Side-chain changes in a minibinder modelled against HpaR

The site on HpaR, the homoprotocatechuate degradation operon regulator from Rhodobacterales, posed a mixed chemical problem: exposed hydrophobic side chains lay among acidic and basic ones, all to be accommodated by a two-helix binder of 66 residues. Every structure and effect described here was computed, not measured.

Target sequence: MDDLITTEPRPLPVLPTSRSLPIVLLRAREQVMGPIRAMLTDVGITEQQWRVLRVLDEFGPSDPTRIADTASLLLPSLTRILQKLEAKRLIARSIDPCDRRRQIVQITTLGKQLIAENRETSVQLMCTIEDRLGREKYDMLLELLTELSDIDMAGKS

Starting binder, the first lead: NEQENEDEIEDLKDQLAERLADIKEALALYNAYADDPEAQRQVMKVMRKYIREATSDLKKIIKKLQ

Predicted complex (target, then binder):
């Protein structure tokens, strides 16, 4: 009788762990990202260094300000990262032929080879996951995660 | 040699910062599920992995400073 009359606000609905989206996403993300971090450690670069290489590979030669904006890095942090990547010969710097006060950064052949190694590791990981889940479930998972990413949670459109 | 040590320490600091951000996110989830011990246990499993990685990075930094 007393439980039917309670006025205490209920907390968020109690869901089993398997139905709690944030927890499922945390665990699933770690299953994918763990092996990628291990690969980056083995090749001796950090995740921030990797982000810069990916930006340069995708968008081509760029100045440091544009790289910092695209990679979501503060410029002082980027300056340190570029020094390290250049010392590892993964990038090269040159003077902009159109503006000699401006530097242009570009990825080297060695840097592109490093990206290709990660692609191979990622493909192997995805193949392992696909083999375990089966092709139909794997394809559905990718579709649903893409749809989730496209949902506008800010409440406007 | 001295420059190489400093470069390695800075790399380790960057890795440590990434793990600390992961730990902070996991801790927020842990606290959000205070009424669900099984959910907290699952978050803790992942957070323990992040903590081990951060601890390893920190130990390497300390060793290089000696």
């Amino acid at each position: 009788m007393d439980d039917l009359i309670t006025t205490e606000p209920r907390p968020l609905p109690v869901l089993p762990t398997s139905r709690s989206l944030p927890i499922v996403l945390l665990r699933a993300r770690e299953q994918v990202m763990g092996p990628i971090r291990a690969m980056l450690t083995d090749v001796g670069i950090t995740e921030q260094q990797w982000r810069v290489l990916r930006v340069l590979d995708e968008f081509g030669p760029s100045d440091p300000t544009r790289i910092a904006d695209t990679a979501s890095l503060l410029l002082p942090s980027l300056t340190r990262i570029l020094q390290k990547l250049e010392a590892k010969r993964l990038i090269a710097r040159s003077i902009d032929p159109c503006d000699r006060r401006r530097q242009i950064v570009q990825i080297t052949t060695l840097g592109k080879q490093l990206i290709a190694e990660n692609r191979e590791t990622s493909v192997q990981l995805m193949c392992t996951i696909e083999d375990r889940l089966g092709r139909e479930k794997y394809d559905m998972l990718l579709e649903l995660l893409t749809e989730l990413s496209d949902i506008d949670m800010a409440g406007k459109s | 040699n001295e420059q190489e040590n400093e470069d390695e320490i800075e790399d380790l600091k960057d890795q440590l910062a990434e793990r600390l951000a992961d730990i902070k996110e996991a801790l927020a989830l842990y606290n959000a599920y205070a009424d669900d011990p099984e959910a907290q246990r699952q978050v803790m499993k992942v957070m323990r992995k992040y903590i081990r990685e951060a601890t390893s990075d920190l130990k390497k930094i300390i060793k290089k400073l000696q």

A39G with V43M was predicted to impair binding severely. Binder A39 had made a backbone hydrogen bond to target T17, and V43 had rested against target I23 and L26. The variant could not be placed reliably; methionine may have fitted poorly, or glycine loosened the helix.

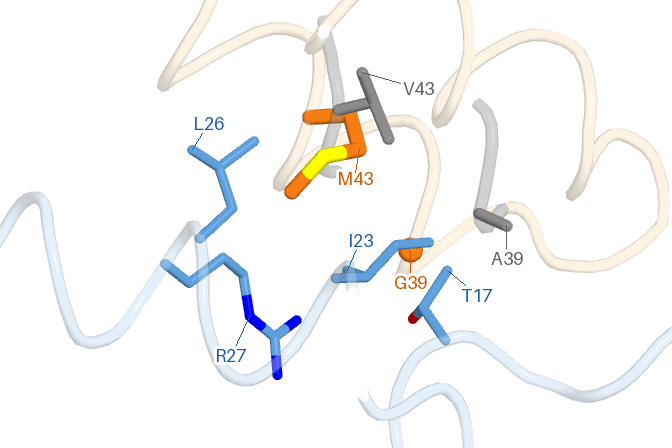
V43M and A39G are shown near target T17, I23 and L26, with old side chains gray, new ones orange and target residues blue. These views use one predicted model apiece and draw its polar contacts as dashes; the description keeps to bonds found in a majority of the models.

Predicted affinity fell sharply with E10N and Y50N. Binder E10 had formed a salt bridge with target R80, while Y50 had lain against and hydrogen-bonded to target E30. No dependable complex emerged, and short, neutral asparagine probably filled neither role.

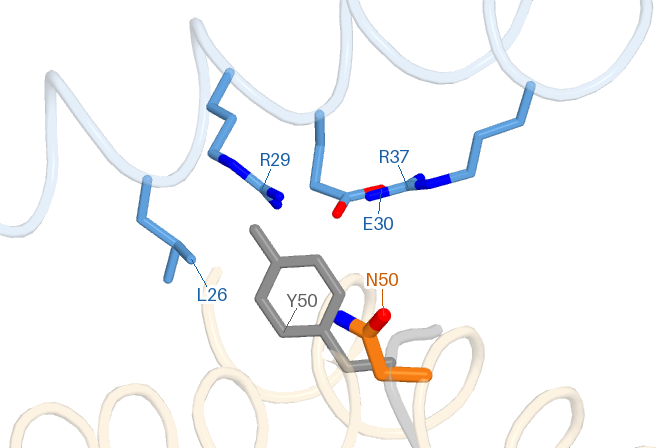
Y50N is shown near target L26, R29 and E30.

The D22H, Y50F variant was predicted to bind worse, and its placement was uncertain. It lacked both the carboxylate that had paired with target R29 and the hydroxyl that had bonded to target E30; either could have mattered.

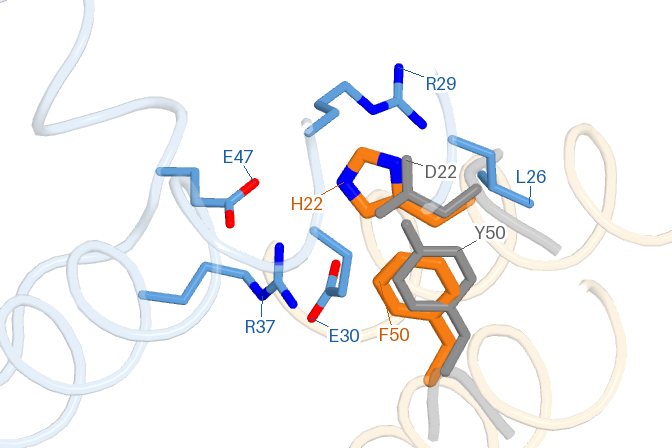
Y50F and D22H appear with target R29, E30 and R37.

E25F with A39Y was predicted to be deleterious and gave no clear binding mode. Phenylalanine could not keep binder E25's salt bridge to target R29, and tyrosine may have crowded the space by target T17.

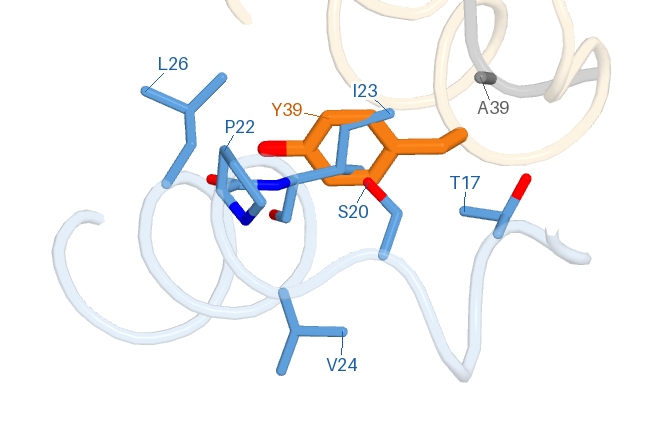
A39Y is laid onto the earlier design's pose near target T17, S20 and I23.

E10D and R19N together were predicted to diminish binding. The original residues had formed salt bridges with target R80 and E47, respectively. Both replacements were shorter, but without a reliable structure the cause remained open.

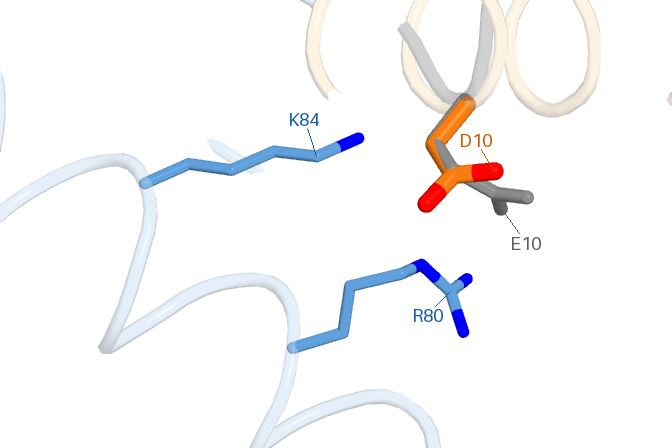
E10D is laid onto the earlier design's pose beside target R80 and K84.

With E38L and K49N, predicted affinity fell. Binder E38 had only grazed target T17, whereas K49 had paired with target E30. Losing that salt bridge was a plausible cost, though the new geometry was uncertain.

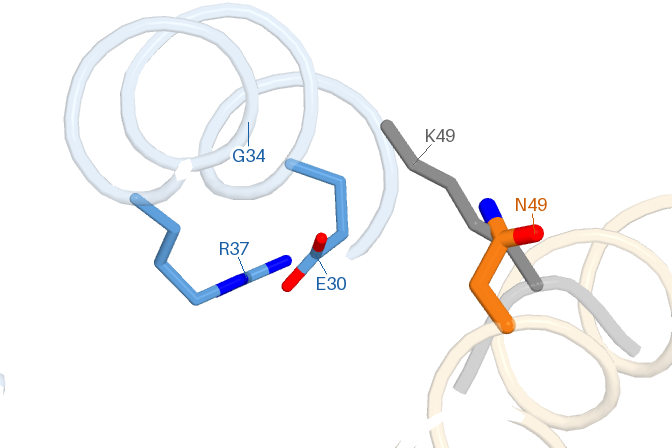
K49N is shown with target E30, G34 and R37.

Y50R with E53K was predicted to be strongly deleterious, leaving no trustworthy arrangement. Binder Y50 had bonded to target E30, and E53 had paired with target R37. Two new positive charges near that arginine may have been repelled.

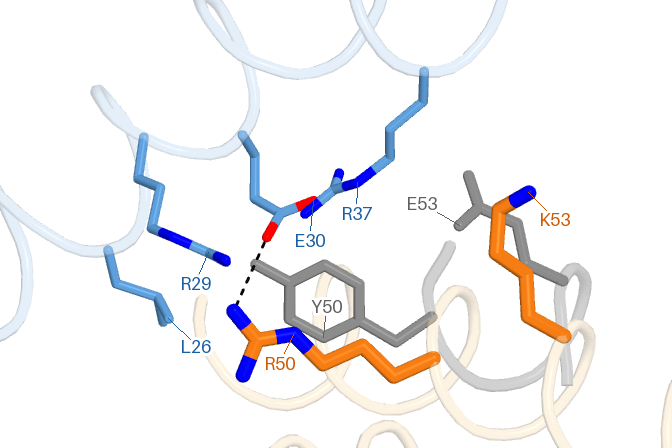
Y50R and E53K appear near target R29, E30 and R37.

The R19T, D35E variant was predicted to bind far worse and could not be positioned with confidence. Binder R19 had paired with target E47 while lying against like-charged R37; D35, in the binder's loop, had no lasting contact. These contacts did not readily explain so large a loss.

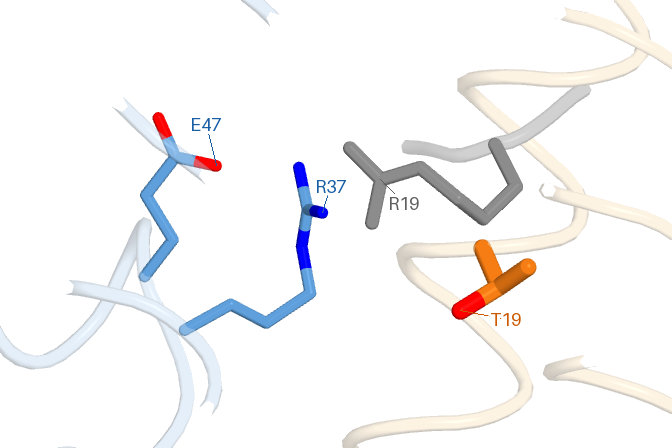
R19T is shown beside target R37 and E47.

Y33H with D57Y was predicted to improve binding and became the current lead. In the binder's loop, histidine kept tyrosine's hydrogen bond to target S20 and its contact with S20 and I23. Position 57, on the second helix, had no steady partner before or after, and binder D22 lost its salt bridge to target R29, so the gain went unexplained.

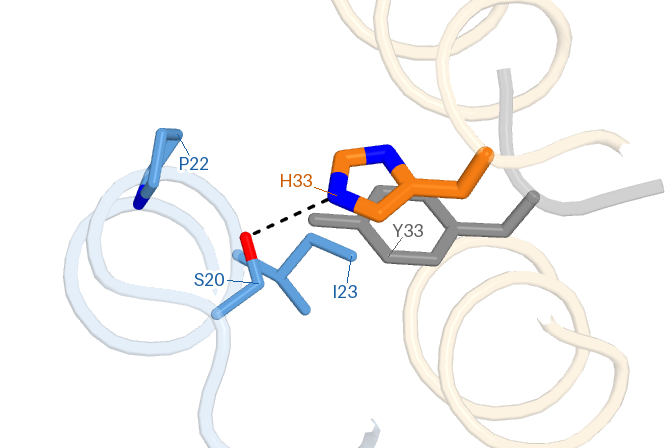
Y33H is shown with target S20, P22 and I23.

E10F with Y50Q was predicted to diminish binding greatly. Binder F10 still touched target R80 but could form no salt bridge. Q50 scarcely reached target E30, against which binder K49 also stopped packing. Polar pairings thus appeared to suffer on both helices.

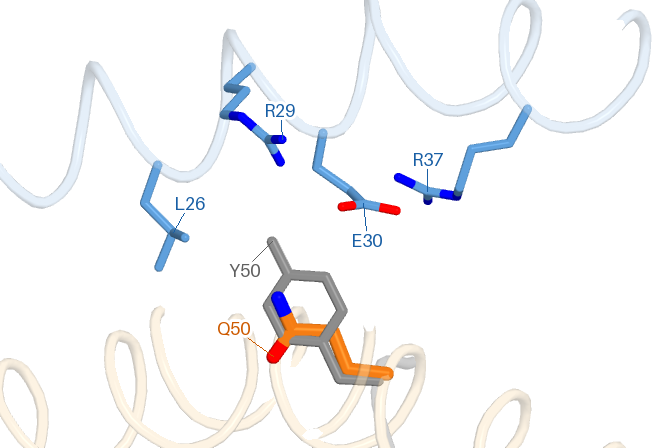
Y50Q appears near target L26, E30 and R37.

R19G with L29M was predicted to be neutral and was not kept. Glycine gave up the salt bridge to target E47 but also removed a positive charge beside target R37. Methionine retained leucine's contacts with target P22 and L26 and added I23. Gains and losses may have cancelled.

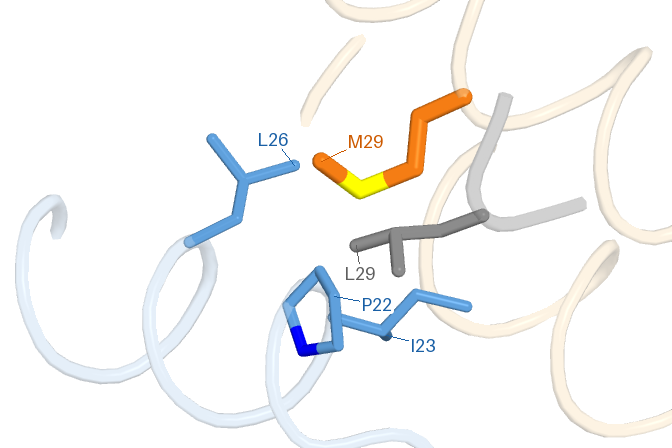
L29M is shown with target P22, I23 and L26.

Predicted affinity fell steeply with E18Q and L29I. Binder E18 had hydrogen-bonded to target Q48 and paired with target R51; glutamine lost both interactions, although it removed a like charge near target E47. Binder I29 touched target P22, I23 and L26, but its different branching could also have carried a cost.

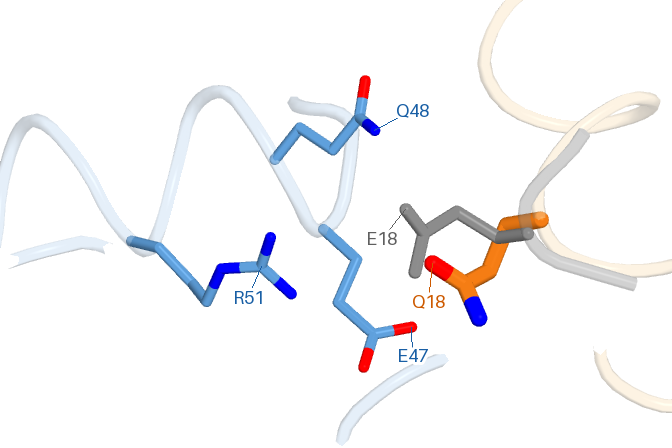
E18Q appears beside target E47, Q48 and R51.

D14A with R19E was predicted to impair binding greatly, and no reliable complex resulted. Binder D14 had touched target Q48 and paired with target R80. Alanine removed that charge, while glutamate at 19 probably turned attraction to target E47 into repulsion.

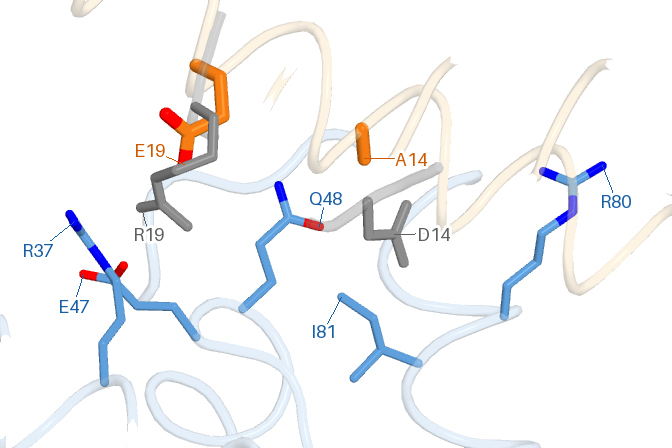
D14A and R19E are shown with target R37, E47, Q48 and R80.

Q15Y with A39G was predicted to boost binding, and both changes entered the current lead. Binder Q15 had touched only target T46, whereas tyrosine spread across T41, G44, I45 and T46 and hydrogen-bonded to the I45 backbone. Binder G39, like the alanine, made little contact, but nearby D36 gained a hydrogen bond to target S18. Either region could have contributed.

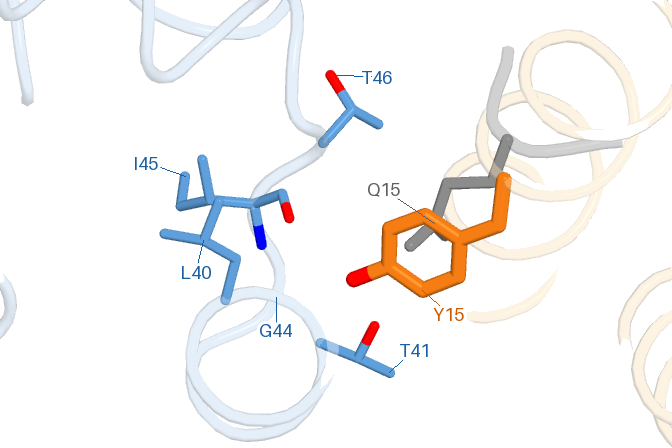
Q15Y is shown near target T41, G44, I45 and T46.

The Y30N, V46A variant was predicted to bind worse. Binder V46 had nestled against target L26, R27 and E30, but alanine merely brushed L26. Lost packing was the likelier cause, although position 30, without steady target contact, might have affected the binder's fold.

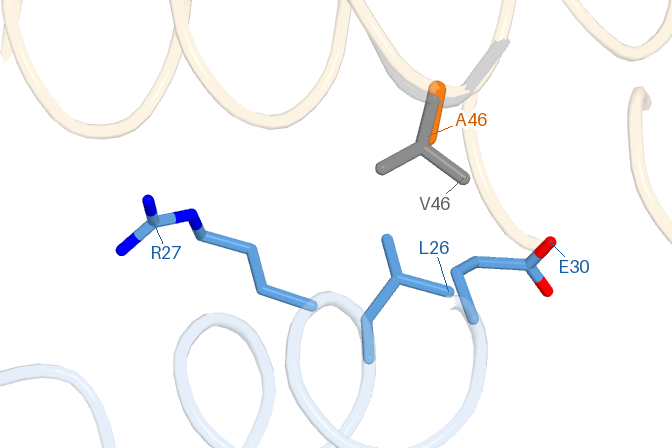
V46A appears with target L26, R27 and E30.

L27V with L29F was predicted to be highly deleterious. Binder position 27 made no lasting target contact in either form. F29 kept target P22 and L26 but lost I23, and binder V43 parted from target L26, suggesting that the ring disturbed the hydrophobic fit.

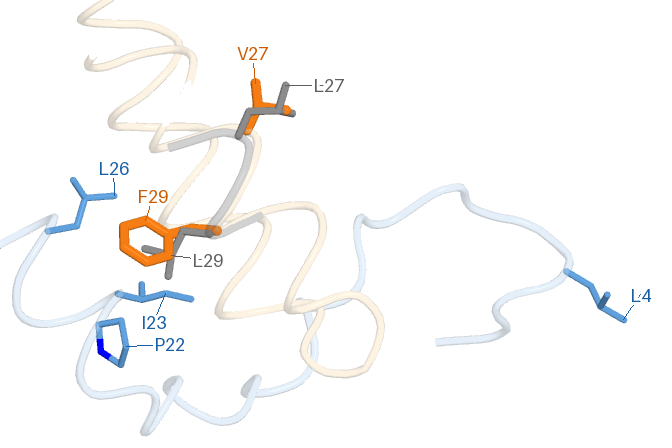
L29F and L27V are shown with target P22, I23 and L26.

With L29V and H33V, predicted affinity fell markedly. The shorter V29 no longer reached target L26, and V33 touched target I23 but lost the hydrogen bond to S20. Binder D36 also lost its bond to target S18, so the loop appeared less well anchored.

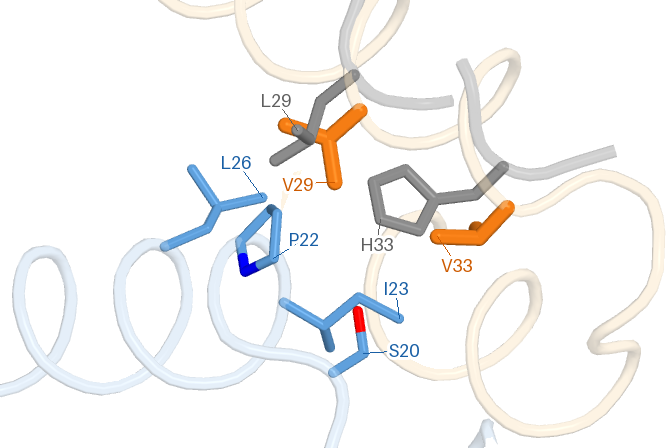
L29V and H33V appear near target S20, I23 and L26.

Y15F with K49Y left predicted affinity about the same, and the current lead stood. Binder F15 covered the same target residues without the bond to the I45 backbone, suggesting that the hydroxyl was dispensable. Position 49 traded a salt bridge with target E30 for a hydrogen bond to target R37, and binder Y57 gained one to target T41.

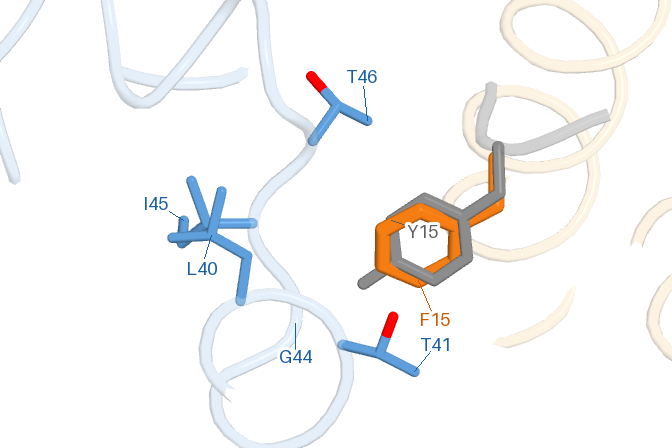
Y15F is shown beside target T41, G44, I45 and T46.

Predicted affinity rose with Y15L and V46I, and both were kept. Binder L15 lay against target T41, G44 and T46, giving up I45. I46 retained valine's contacts with target L26, R27 and E30, perhaps filling the space more fully. Binder Y57 settled against target T41 with a hydrogen bond, while R19 lost its salt bridge to target E47. Neither change could be credited alone.

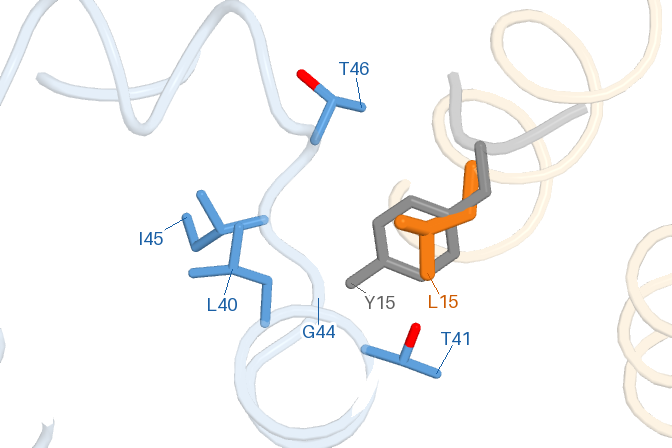
Y15L appears with target T41, G44 and T46.

This last variant was the best overall. It differed from the start by Q15L, Y33H, A39G, V46I and D57Y and was predicted to bind far better, with a confidently modelled interface.

Final binder: NEQENEDEIEDLKDLLAERLADIKEALALYNAHADDPEGQRQVMKIMRKYIREATSYLKKIIKKLQ

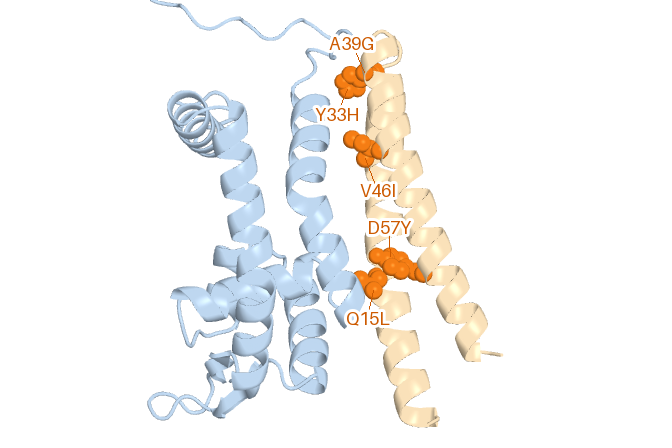
The final complex is shown with the target pale blue, the binder pale orange and the changed side chains as orange spheres.

Because changes came in pairs, preferences at single positions remained inferences. The predictions favored aliphatic side chains over target P22, I23 and L26: leucine at binder position 29, with methionine apparently tolerated, valine at 43 and isoleucine at 46. At binder position 15 they favored leucine or an aromatic ring against target T41, G44 and T46. Around these patches they favored polar partners: binder H33 and D36 bonding to target S20 and S18, binder Y50 meeting target E30, binder E18 beside target Q48, and acids at binder positions 11 and 14 facing target K84. The predictions disfavored variants that replaced Y50, shrank position 46, put a ring or a β-branched residue at 29, removed hydrogen bonding at 33, or neutralized the first helix's target-facing acids.